Q: The most distinctive feature of this site is a pair of neighbouring tryptophans on a helix: large, flat, greasy side chains offered to a binder. The target is the DUF6869 domain-containing protein from Xanthomonadales, and the binder is a nanobody. Both are numbered sequentially along the chains shown.

Target: MPLEPELIAAWADAYIRESAKDRDRTKTSDDWWAVADLMLPKTLDNAENAWQVIHAVLARKPSDRVISVLAAGPLEDLIAAFGPEFIDRIEQAAKQDPAFRHLLGGVWKRSTDAVWARIERARGAVW

Starting nanobody: EVQLVESGGGLVQAGGFLRLSCELRGSTSSNYVVAWFRQAPGKEREFVAGMFLNTFYAEFVKGRFTISRDNAKSTVYLQMSSLKPEDTAIYFCARFDIGTGSITGGSKTYWGRGTQVTVSS

Folding the sequences together gives this model.
């Protein structure tokens, strides 16, 4: 069940605002949900939403801090939970988009050996 | 205009159960996140549970409380179990509208007036 493009865009904007280097994490911001709801997808639909939001965030060319959070959080969680379902698309995206290839460099291994071997071949420099 | 009306609070003994309700009146068709917060005397308001596409819980309440929604009734629930005296607080329902936060602003937020929960030992 795909989300409306406008919702994906609003989610990406909220994600960037929340992921930026703002601090007081003891207080709930207006955008807390944008990060929380991308973590640990439980269904394939949730994973598809996460995929779309990850790309929308990346297309906005955000800061290095946002890129770091995006890689270590949502992308790593997506690969861990739904690696086999997304690995073909991950490889294709890394081929076609240098920014996505760079993003993969921040992902740590939490997937199966088979998926991970393909991630390692698809990614650029580890960072 | 969106209004949030909480109900279901009250006095309950430790170990007991309570279900809070939050009716969303004047709702629009925009996408939104719902959440429960609480504020104990002398403390800052703190997050309890939230729901958009997934559910998420503060660490201190995980396993004891469940957030849910019934879209047909425009109502959000907080099912509370194994209640402890430290759960005593005013519980607030909140709504965060998605797409109202521009690049420079956050999501528009609506708060209810709260419902008192008192847990005696």
């Amino acid at each position: 069940m795909p989300l409306e493009p406008e919702l994906i865009a609003a989610w990406a904007d909220a994600y960037i605002r929340e992921s930026a280097k703002d601090r007081d994490r003891t207080k709930t911001s207006d955008d807390w949900w944008a990060v929380a709801d991308l973590m640990l997808p439980k269904t394939l639909d949730n994973a598809e939403n996460a995929w779309q939001v990850i790309h929308a965030v990346l297309a906005r060319k955000p800061s290095d801090r946002v890129i770091s959070v995006l890689a270590a959080g949502p992308l790593e969680d997506l690969i861990a939970a739904f690696g086999p379902e997304f690995i073909d698309r991950i490889e294709q995206a890394a081929k076609q988009d240098p920014a996505f290839r760079h993003l993969l460099g921040g992902v740590w291994k939490r997937s199966t050996d088979a998926v991970w071997a393909r991630i390692e071949r698809a990614r650029g420099a580890v960072w | 205009e969106v209004q949030l009306v909480e109900s279901g609070g009250g006095l309950v003994q430790a170990g007991g159960f309570l279900r809070l309700s939050c009716e969303l009146r004047g709702s629009t068709s925009s996408n939104y996140v719902v959440a429960w917060f609480r504020q104990a005397p002398g403390k800052e308001r703190e997050f309890v549970a939230g729901m958009f596409l997934n559910t998420f819980y503060a660490e201190f309440v995980k396993g004891r409380f469940t957030i849910s929604r019934d879209n047909a009734k425009s109502t959000v629930y907080l099912q509370m179990s194994s209640l402890k005296p430290e759960d005593t607080a005013i519980y607030f329902c909140a709504r965060f509208d998605i797409g109202t936060g521009s690049i420079t602003g956050g999501s528009k937020t609506y708060w209810g007036r709260g419902t008192q929960v008192t847990v005696s030992s």

What does the starting interface look like?

A: The tryptophans are the target's W32 and W33, and the binder surrounds them with V33 and A35 from CDR1, F47 from the framework, F56 from CDR2, and F96 and I98 from CDR3. Beside them, the binder's F52, L53 and N54 reach the target's D37, and F52 and L53 also touch W11. All of this is computed: the structures are modelled and the effects on binding are judged in silico by a model's view of the interface, with nothing measured. Each round tests one substitution against the reference, the best design so far.

Q: Begin in CDR1, where V33 touches both tryptophans. What does V33K do?

A: It is predicted to be strongly deleterious, so the reference stays as it is. V33 is a small, greasy side chain resting against W32 and W33. The model cannot place K33 with confidence, so no replacement contact can be claimed. A likely reason is that a long, charged side chain is a poor substitute for a compact apolar one between two tryptophans.

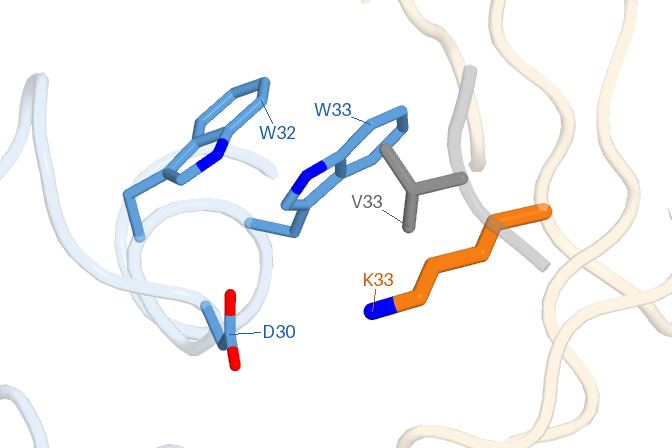
V33K beside the target's D30, W32 and W33 (blue), with the old side chain in gray and the new one in orange. Only one of the repeated predictions is pictured each time, with dashes for its possible hydrogen bonds; the discussion ignores those that don't recur across predictions.

Q: Next is CDR3, where I98 lies between the target's L7 and W33. What about I98T?

A: The prediction here is deleterious, and I98 is kept. The isoleucine touches both L7 and W33, two apolar residues. T98 has no reliably modelled position. Threonine is smaller and carries a hydroxyl, so it probably offers less greasy surface to this pair.

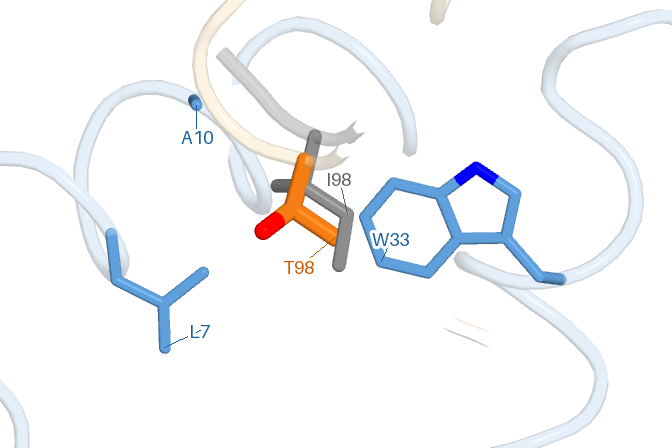
I98T near the target's L7, A10 and W33.

Q: Also in CDR3, T100 has no steady contact with the target. What happens with T100I?

A: This substitution is predicted to be beneficial, and I100 enters the reference. The new side chain rests against the target's E6, where threonine held nothing steadily. Isoleucine's extra bulk may help it reach. Other contacts shift too: the N54 side chain gains hydrogen bonds to the backbone of M39 and to K42, while F96 loses D30 and the G105 backbone loses its bond to R17. The gain therefore can't be pinned on the E6 contact alone.

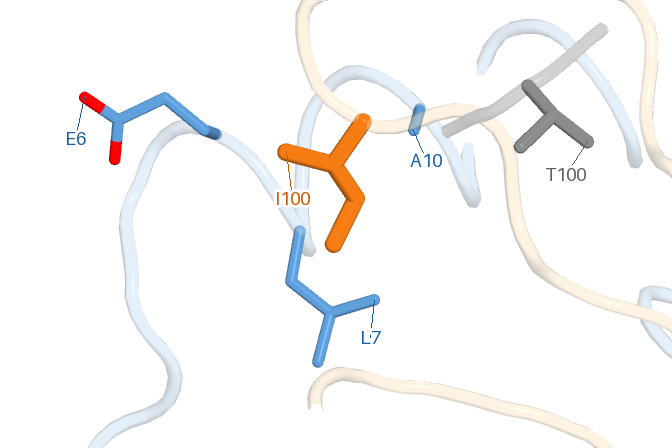
T100I near the target's E6, L7 and A10, with the earlier binder laid onto the new pose.

Q: N54, in CDR2, is now bonded to several target residues. What does N54K do?

A: A strongly deleterious effect is predicted, and N54 remains. In the reference, its side chain hydrogen-bonds to the backbone of D37, M39 and L40 and to K42, while its own backbone bonds to D37. K54 still lies against D37 and N46, but keeps only the side-chain bond to the M39 backbone. Neighbouring backbone bonds from F52, L53 and T55 disappear as well. Placing a second positive charge near the target's K42 is a plausible part of the cost.

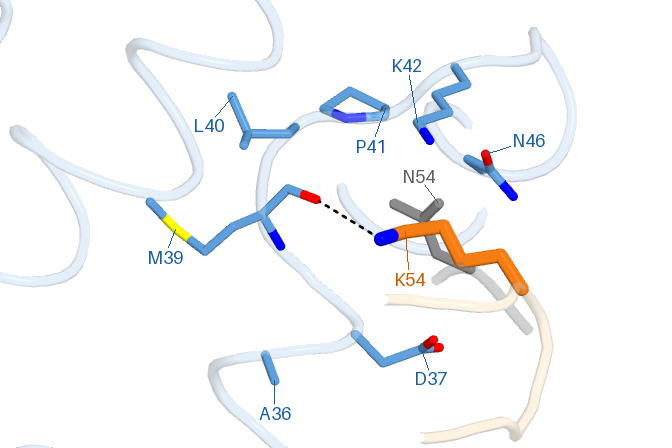
N54K near the target's A36, D37, M39, L40, P41, K42 and N46.

Q: Its neighbour L53 touches W11 and bonds through its backbone to D37 and N46. How does L53V fare?

A: L53V is predicted to be deleterious, so leucine stays. Yet V53 keeps the W11 contact and both backbone bonds, and even adds a contact with L3. The visible losses are next door, where N54 no longer touches D37 or bonds to M39 and K42. Valine is shorter than leucine, and that change in size may disturb how the loop settles, though this is only an inference.

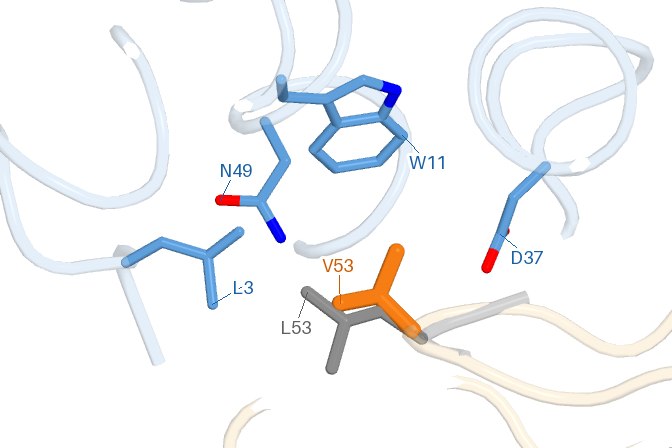
L53V near the target's L3, W11, D37 and N49.

Q: I103, in CDR3, has no steady target contact. What does I103L change?

A: Essentially nothing: it is predicted to be neutral, and the reference is unchanged. Neither I103 nor L103 makes a steady contact with the target. The two side chains are also alike in size and greasiness, so a small effect is unsurprising.

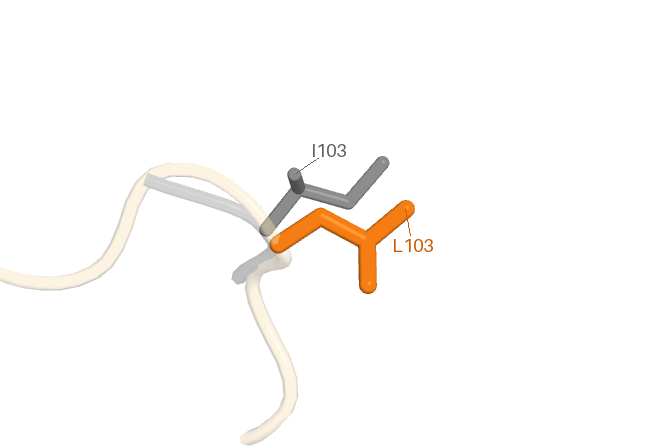
I103L, with no target residue close enough to be drawn.

Q: Back to position 100, where isoleucine now rests against E6. What if it is cut down by I100A?

A: The predicted effect is neutral, and I100 is retained. Alanine is too small to keep the E6 contact, while S107 elsewhere in CDR3 regains a hydrogen bond to W33. Losing the contact at 100 without a clear penalty suggests that it contributes little by itself. It also leaves the benefit of T100I only partly explained.

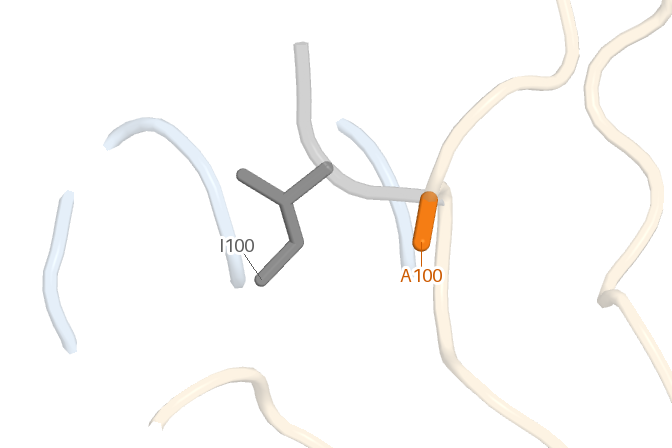
I100A, with the earlier binder laid onto the new pose and no target residue close enough to be drawn.

Q: F52, in CDR2, touches L7, W11, W33 and D37. What about F52V?

A: F52V is predicted to be strongly deleterious, and the phenylalanine stays. F52 spans three apolar target residues and also forms a backbone hydrogen bond to D37. V52 has no confidently modelled placement. Valine is apolar too, so greasiness alone seems not to be enough here; the size or aromatic ring of phenylalanine probably matters.

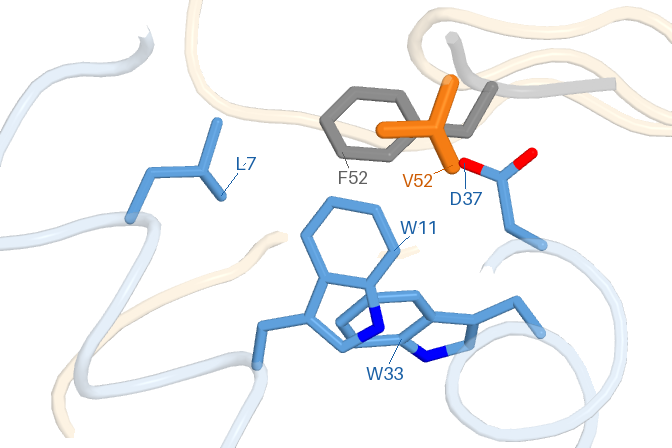
F52V near the target's L7, W11, W33 and D37.

Q: F56, also in CDR2, lies against W32, W33, A36 and D37. F56Y keeps the ring and adds a hydroxyl. What is its effect?

A: The prediction is strongly deleterious, and F56 remains. Y56 still touches W32, A36 and D37 but loses W33. Several contacts appear elsewhere, including L53 with L3 and F96 with D30, without offsetting the loss. The added polar group may be unwelcome against this largely apolar surface, but the contacts alone don't account for so large an effect.

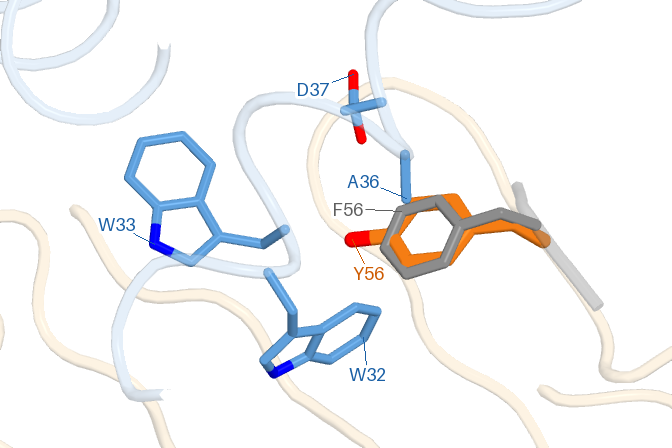
F56Y near the target's W32, W33, A36 and D37.

Q: At the edge of CDR1, N31 touches the target's L7. What does N31Y do?

A: N31Y is predicted to be beneficial, and Y31 joins I100 in the reference. Both the old and new side chains touch L7, so the contact list barely changes; the one recorded loss is F56's contact with W33. Tyrosine's larger, aromatic side chain may simply cover the leucine better than asparagine does.

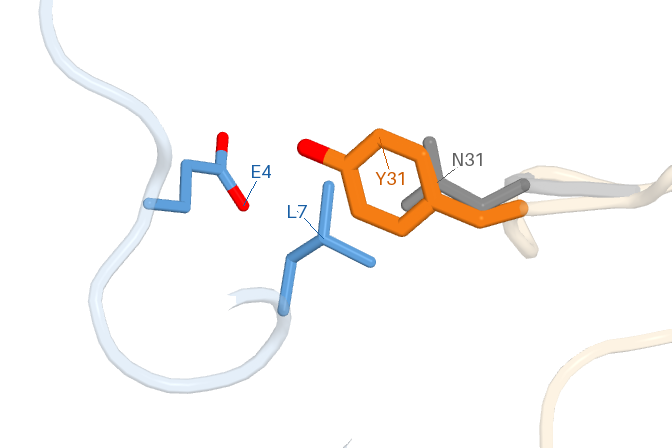
N31Y near the target's E4 and L7.

Q: In CDR3, F96 rests against T28 and W32. What happens with F96H?

A: A beneficial effect is predicted, so H96 is carried forward with Y31 and I100. The histidine side chain hydrogen-bonds to the backbone of D30 and to W33, and it touches both residues. F56 regains W33, while V33 and the framework's F37 now touch W32. S107 loses its side-chain bond to the D30 backbone. Histidine is aromatic but, unlike phenylalanine, can hydrogen-bond, which plausibly suits this mixed spot.

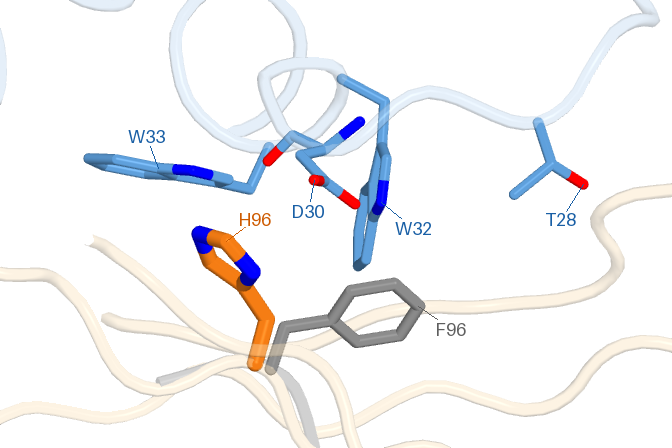
F96H near the target's T28, D30, W32 and W33.

Q: With F56 again touching both tryptophans, what does F56N do?

A: It is predicted to be strongly deleterious, and F56 is kept. N56 touches only A36 and gains a side-chain hydrogen bond to D37, giving up W32 and W33. F37 also loses W32, and the backbone bonds from F52 to D37 and from L53 to N46 go too. One new polar bond apparently can't replace a broad aromatic surface beside two tryptophans.

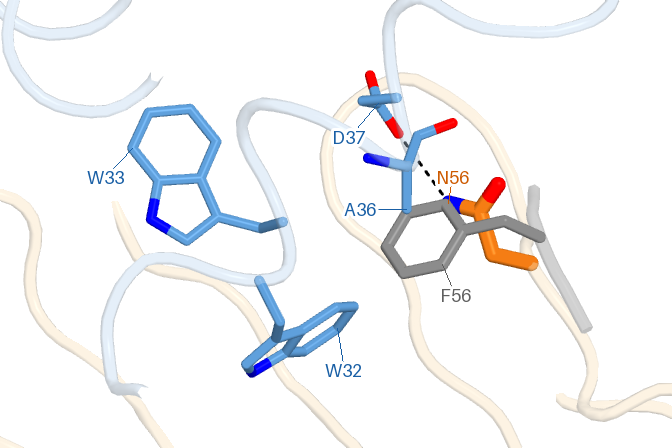
F56N near the target's W32, W33, A36 and D37.

Q: The target has two acidic residues, E4 and E6, close to L7. Does Y31K make use of them?

A: No such use is seen, and the substitution is predicted to be deleterious, so Y31 stays. K31 still touches L7, but no salt bridge to either glutamate appears. Since the listed contact is the same before and after, the likeliest difference is the lost aromatic ring, which may suit the leucine better than a flexible, charged chain.

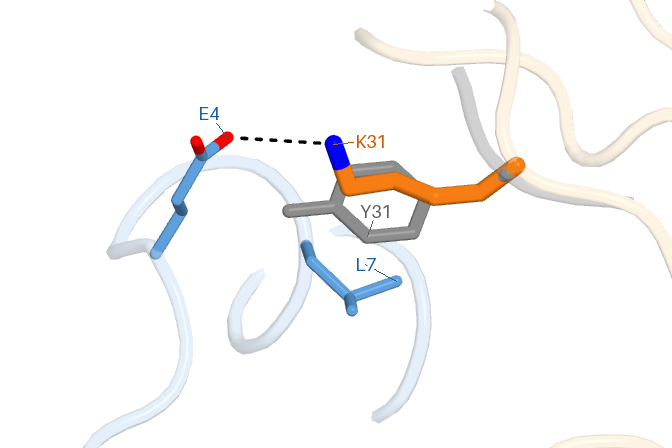
Y31K near the target's E4 and L7.

Q: Position 52 has been tried with a smaller apolar residue. What about a polar one, F52N?

A: F52N is also predicted to be strongly deleterious, leaving F52 in place. The phenylalanine's contacts with L7, W11, W33 and D37 have no dependable replacement, because the model can't settle where N52 sits. Asparagine is both smaller and polar, a likely mismatch for the apolar residues here.

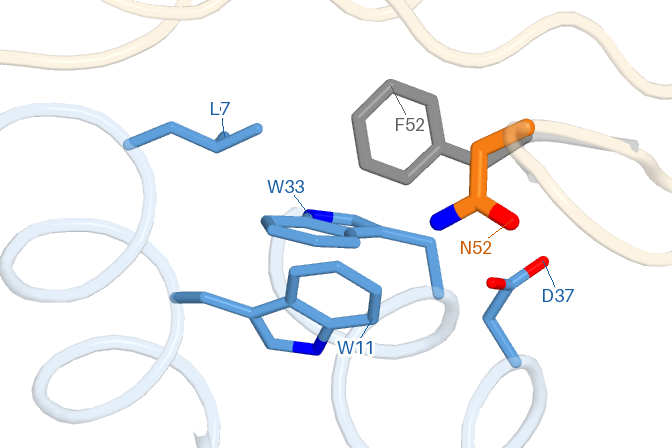
F52N near the target's L7, W11, W33 and D37, with the variant laid onto the earlier design's pose.

Q: N54D is nearly the same size as the original and could pair with K42. What is the result?

A: The pairing forms, yet the substitution is predicted to be strongly deleterious, and N54 is retained. D54 makes a salt bridge with K42 and a hydrogen bond to N46, and keeps its backbone bond to D37. It loses the side-chain bond to the M39 backbone, and the backbone bonds from F52 to D37 and L53 to N46 vanish. Bringing a negative charge close to the target's D37 may be part of the price.

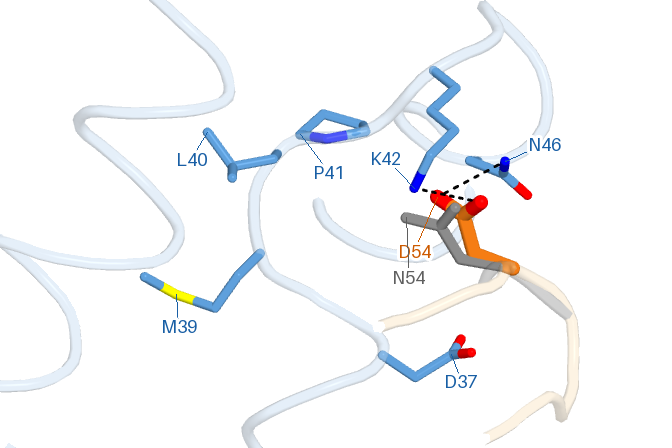
N54D near the target's D37, M39, L40, P41, K42 and N46.

Q: And F56V, which stays apolar but drops the ring?

A: Strongly deleterious again, by prediction, so F56 stays. V56 touches A36 alone, losing W32, W33 and D37, and F37 loses W32 as well. Valine is probably too small to cover the tryptophans as phenylalanine does.

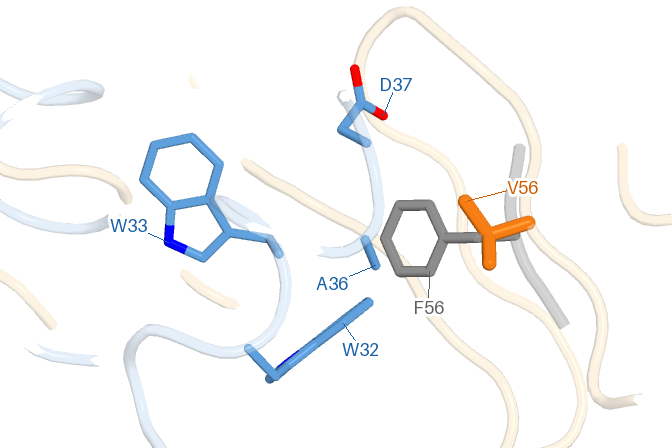
F56V near the target's W32, W33, A36 and D37.

Q: I100 now touches both E6 and L7. What does I100T, a return to the starting residue, do?

A: It is predicted to be neutral, and the reference stays as it is. T100 holds no steady target contact, so both of isoleucine's contacts go without a clear cost. Isoleucine helped in the starting design, but with Y31 and H96 present its advantage is no longer evident. The contacts don't say why.

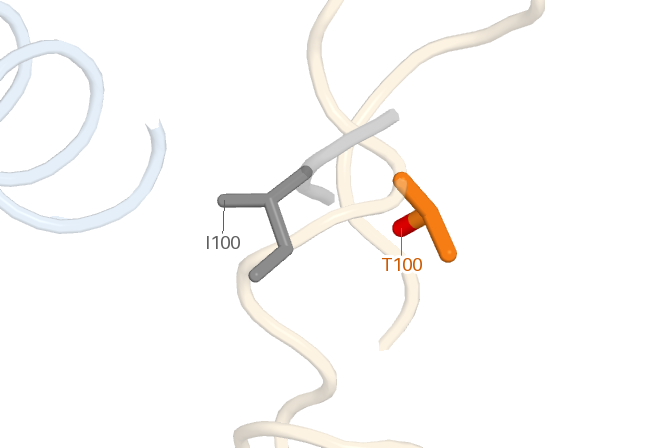
I100T, with the earlier binder laid onto the new pose and no target residue close enough to be drawn.

Q: Which design is the overall best?

A: It is the start plus N31Y+F96H+T100I, predicted to bind far better than the starting nanobody.

Final nanobody: EVQLVESGGGLVQAGGFLRLSCELRGSTSSYYVVAWFRQAPGKEREFVAGMFLNTFYAEFVKGRFTISRDNAKSTVYLQMSSLKPEDTAIYFCARHDIGIGSITGGSKTYWGRGTQVTVSS

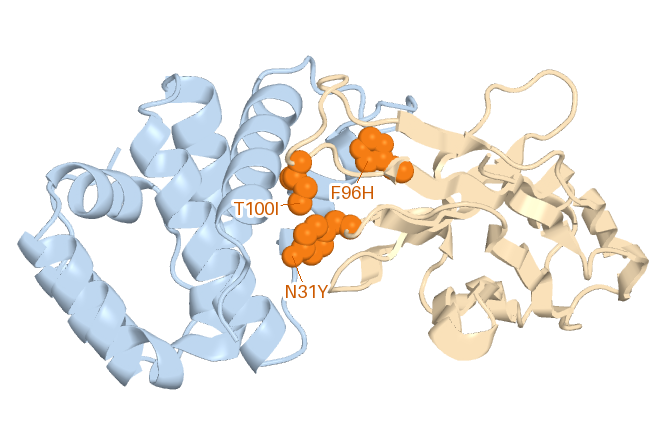
The whole final complex, with the target in pale blue, the binder in pale orange, and the side chains that differ from the start as orange spheres.

Q: What, then, does this target want from a binder?

A: The predictions favor a broad apolar and aromatic surface around W32 and W33, edged by a few well-placed hydrogen bonds. Position 56 wants phenylalanine: tyrosine, asparagine and valine are all predicted to cost heavily. Position 52 also wants phenylalanine, since neither valine nor asparagine serves. Leucine at 53 and isoleucine at 98 are favored over the one smaller residue tried at each, and valine at 33 over lysine.

Position 54 wants a neutral side chain that can hydrogen-bond, as asparagine does near D37, M39 and K42. Either charge is predicted to hurt, even when it gains a salt bridge. At 96, histidine is favored over phenylalanine, probably because it combines a ring with hydrogen bonding near D30 and W33. At 31, tyrosine against L7 is favored over both asparagine and lysine.

Position 100 is less certain: isoleucine helps at first, but later replacements are neutral, so it looks tolerant. Position 103 accepts leucine as readily as isoleucine. The main things to avoid are shrinking the phenylalanines at 52 and 56, adding polarity at 56, and placing charge at 33 or 54.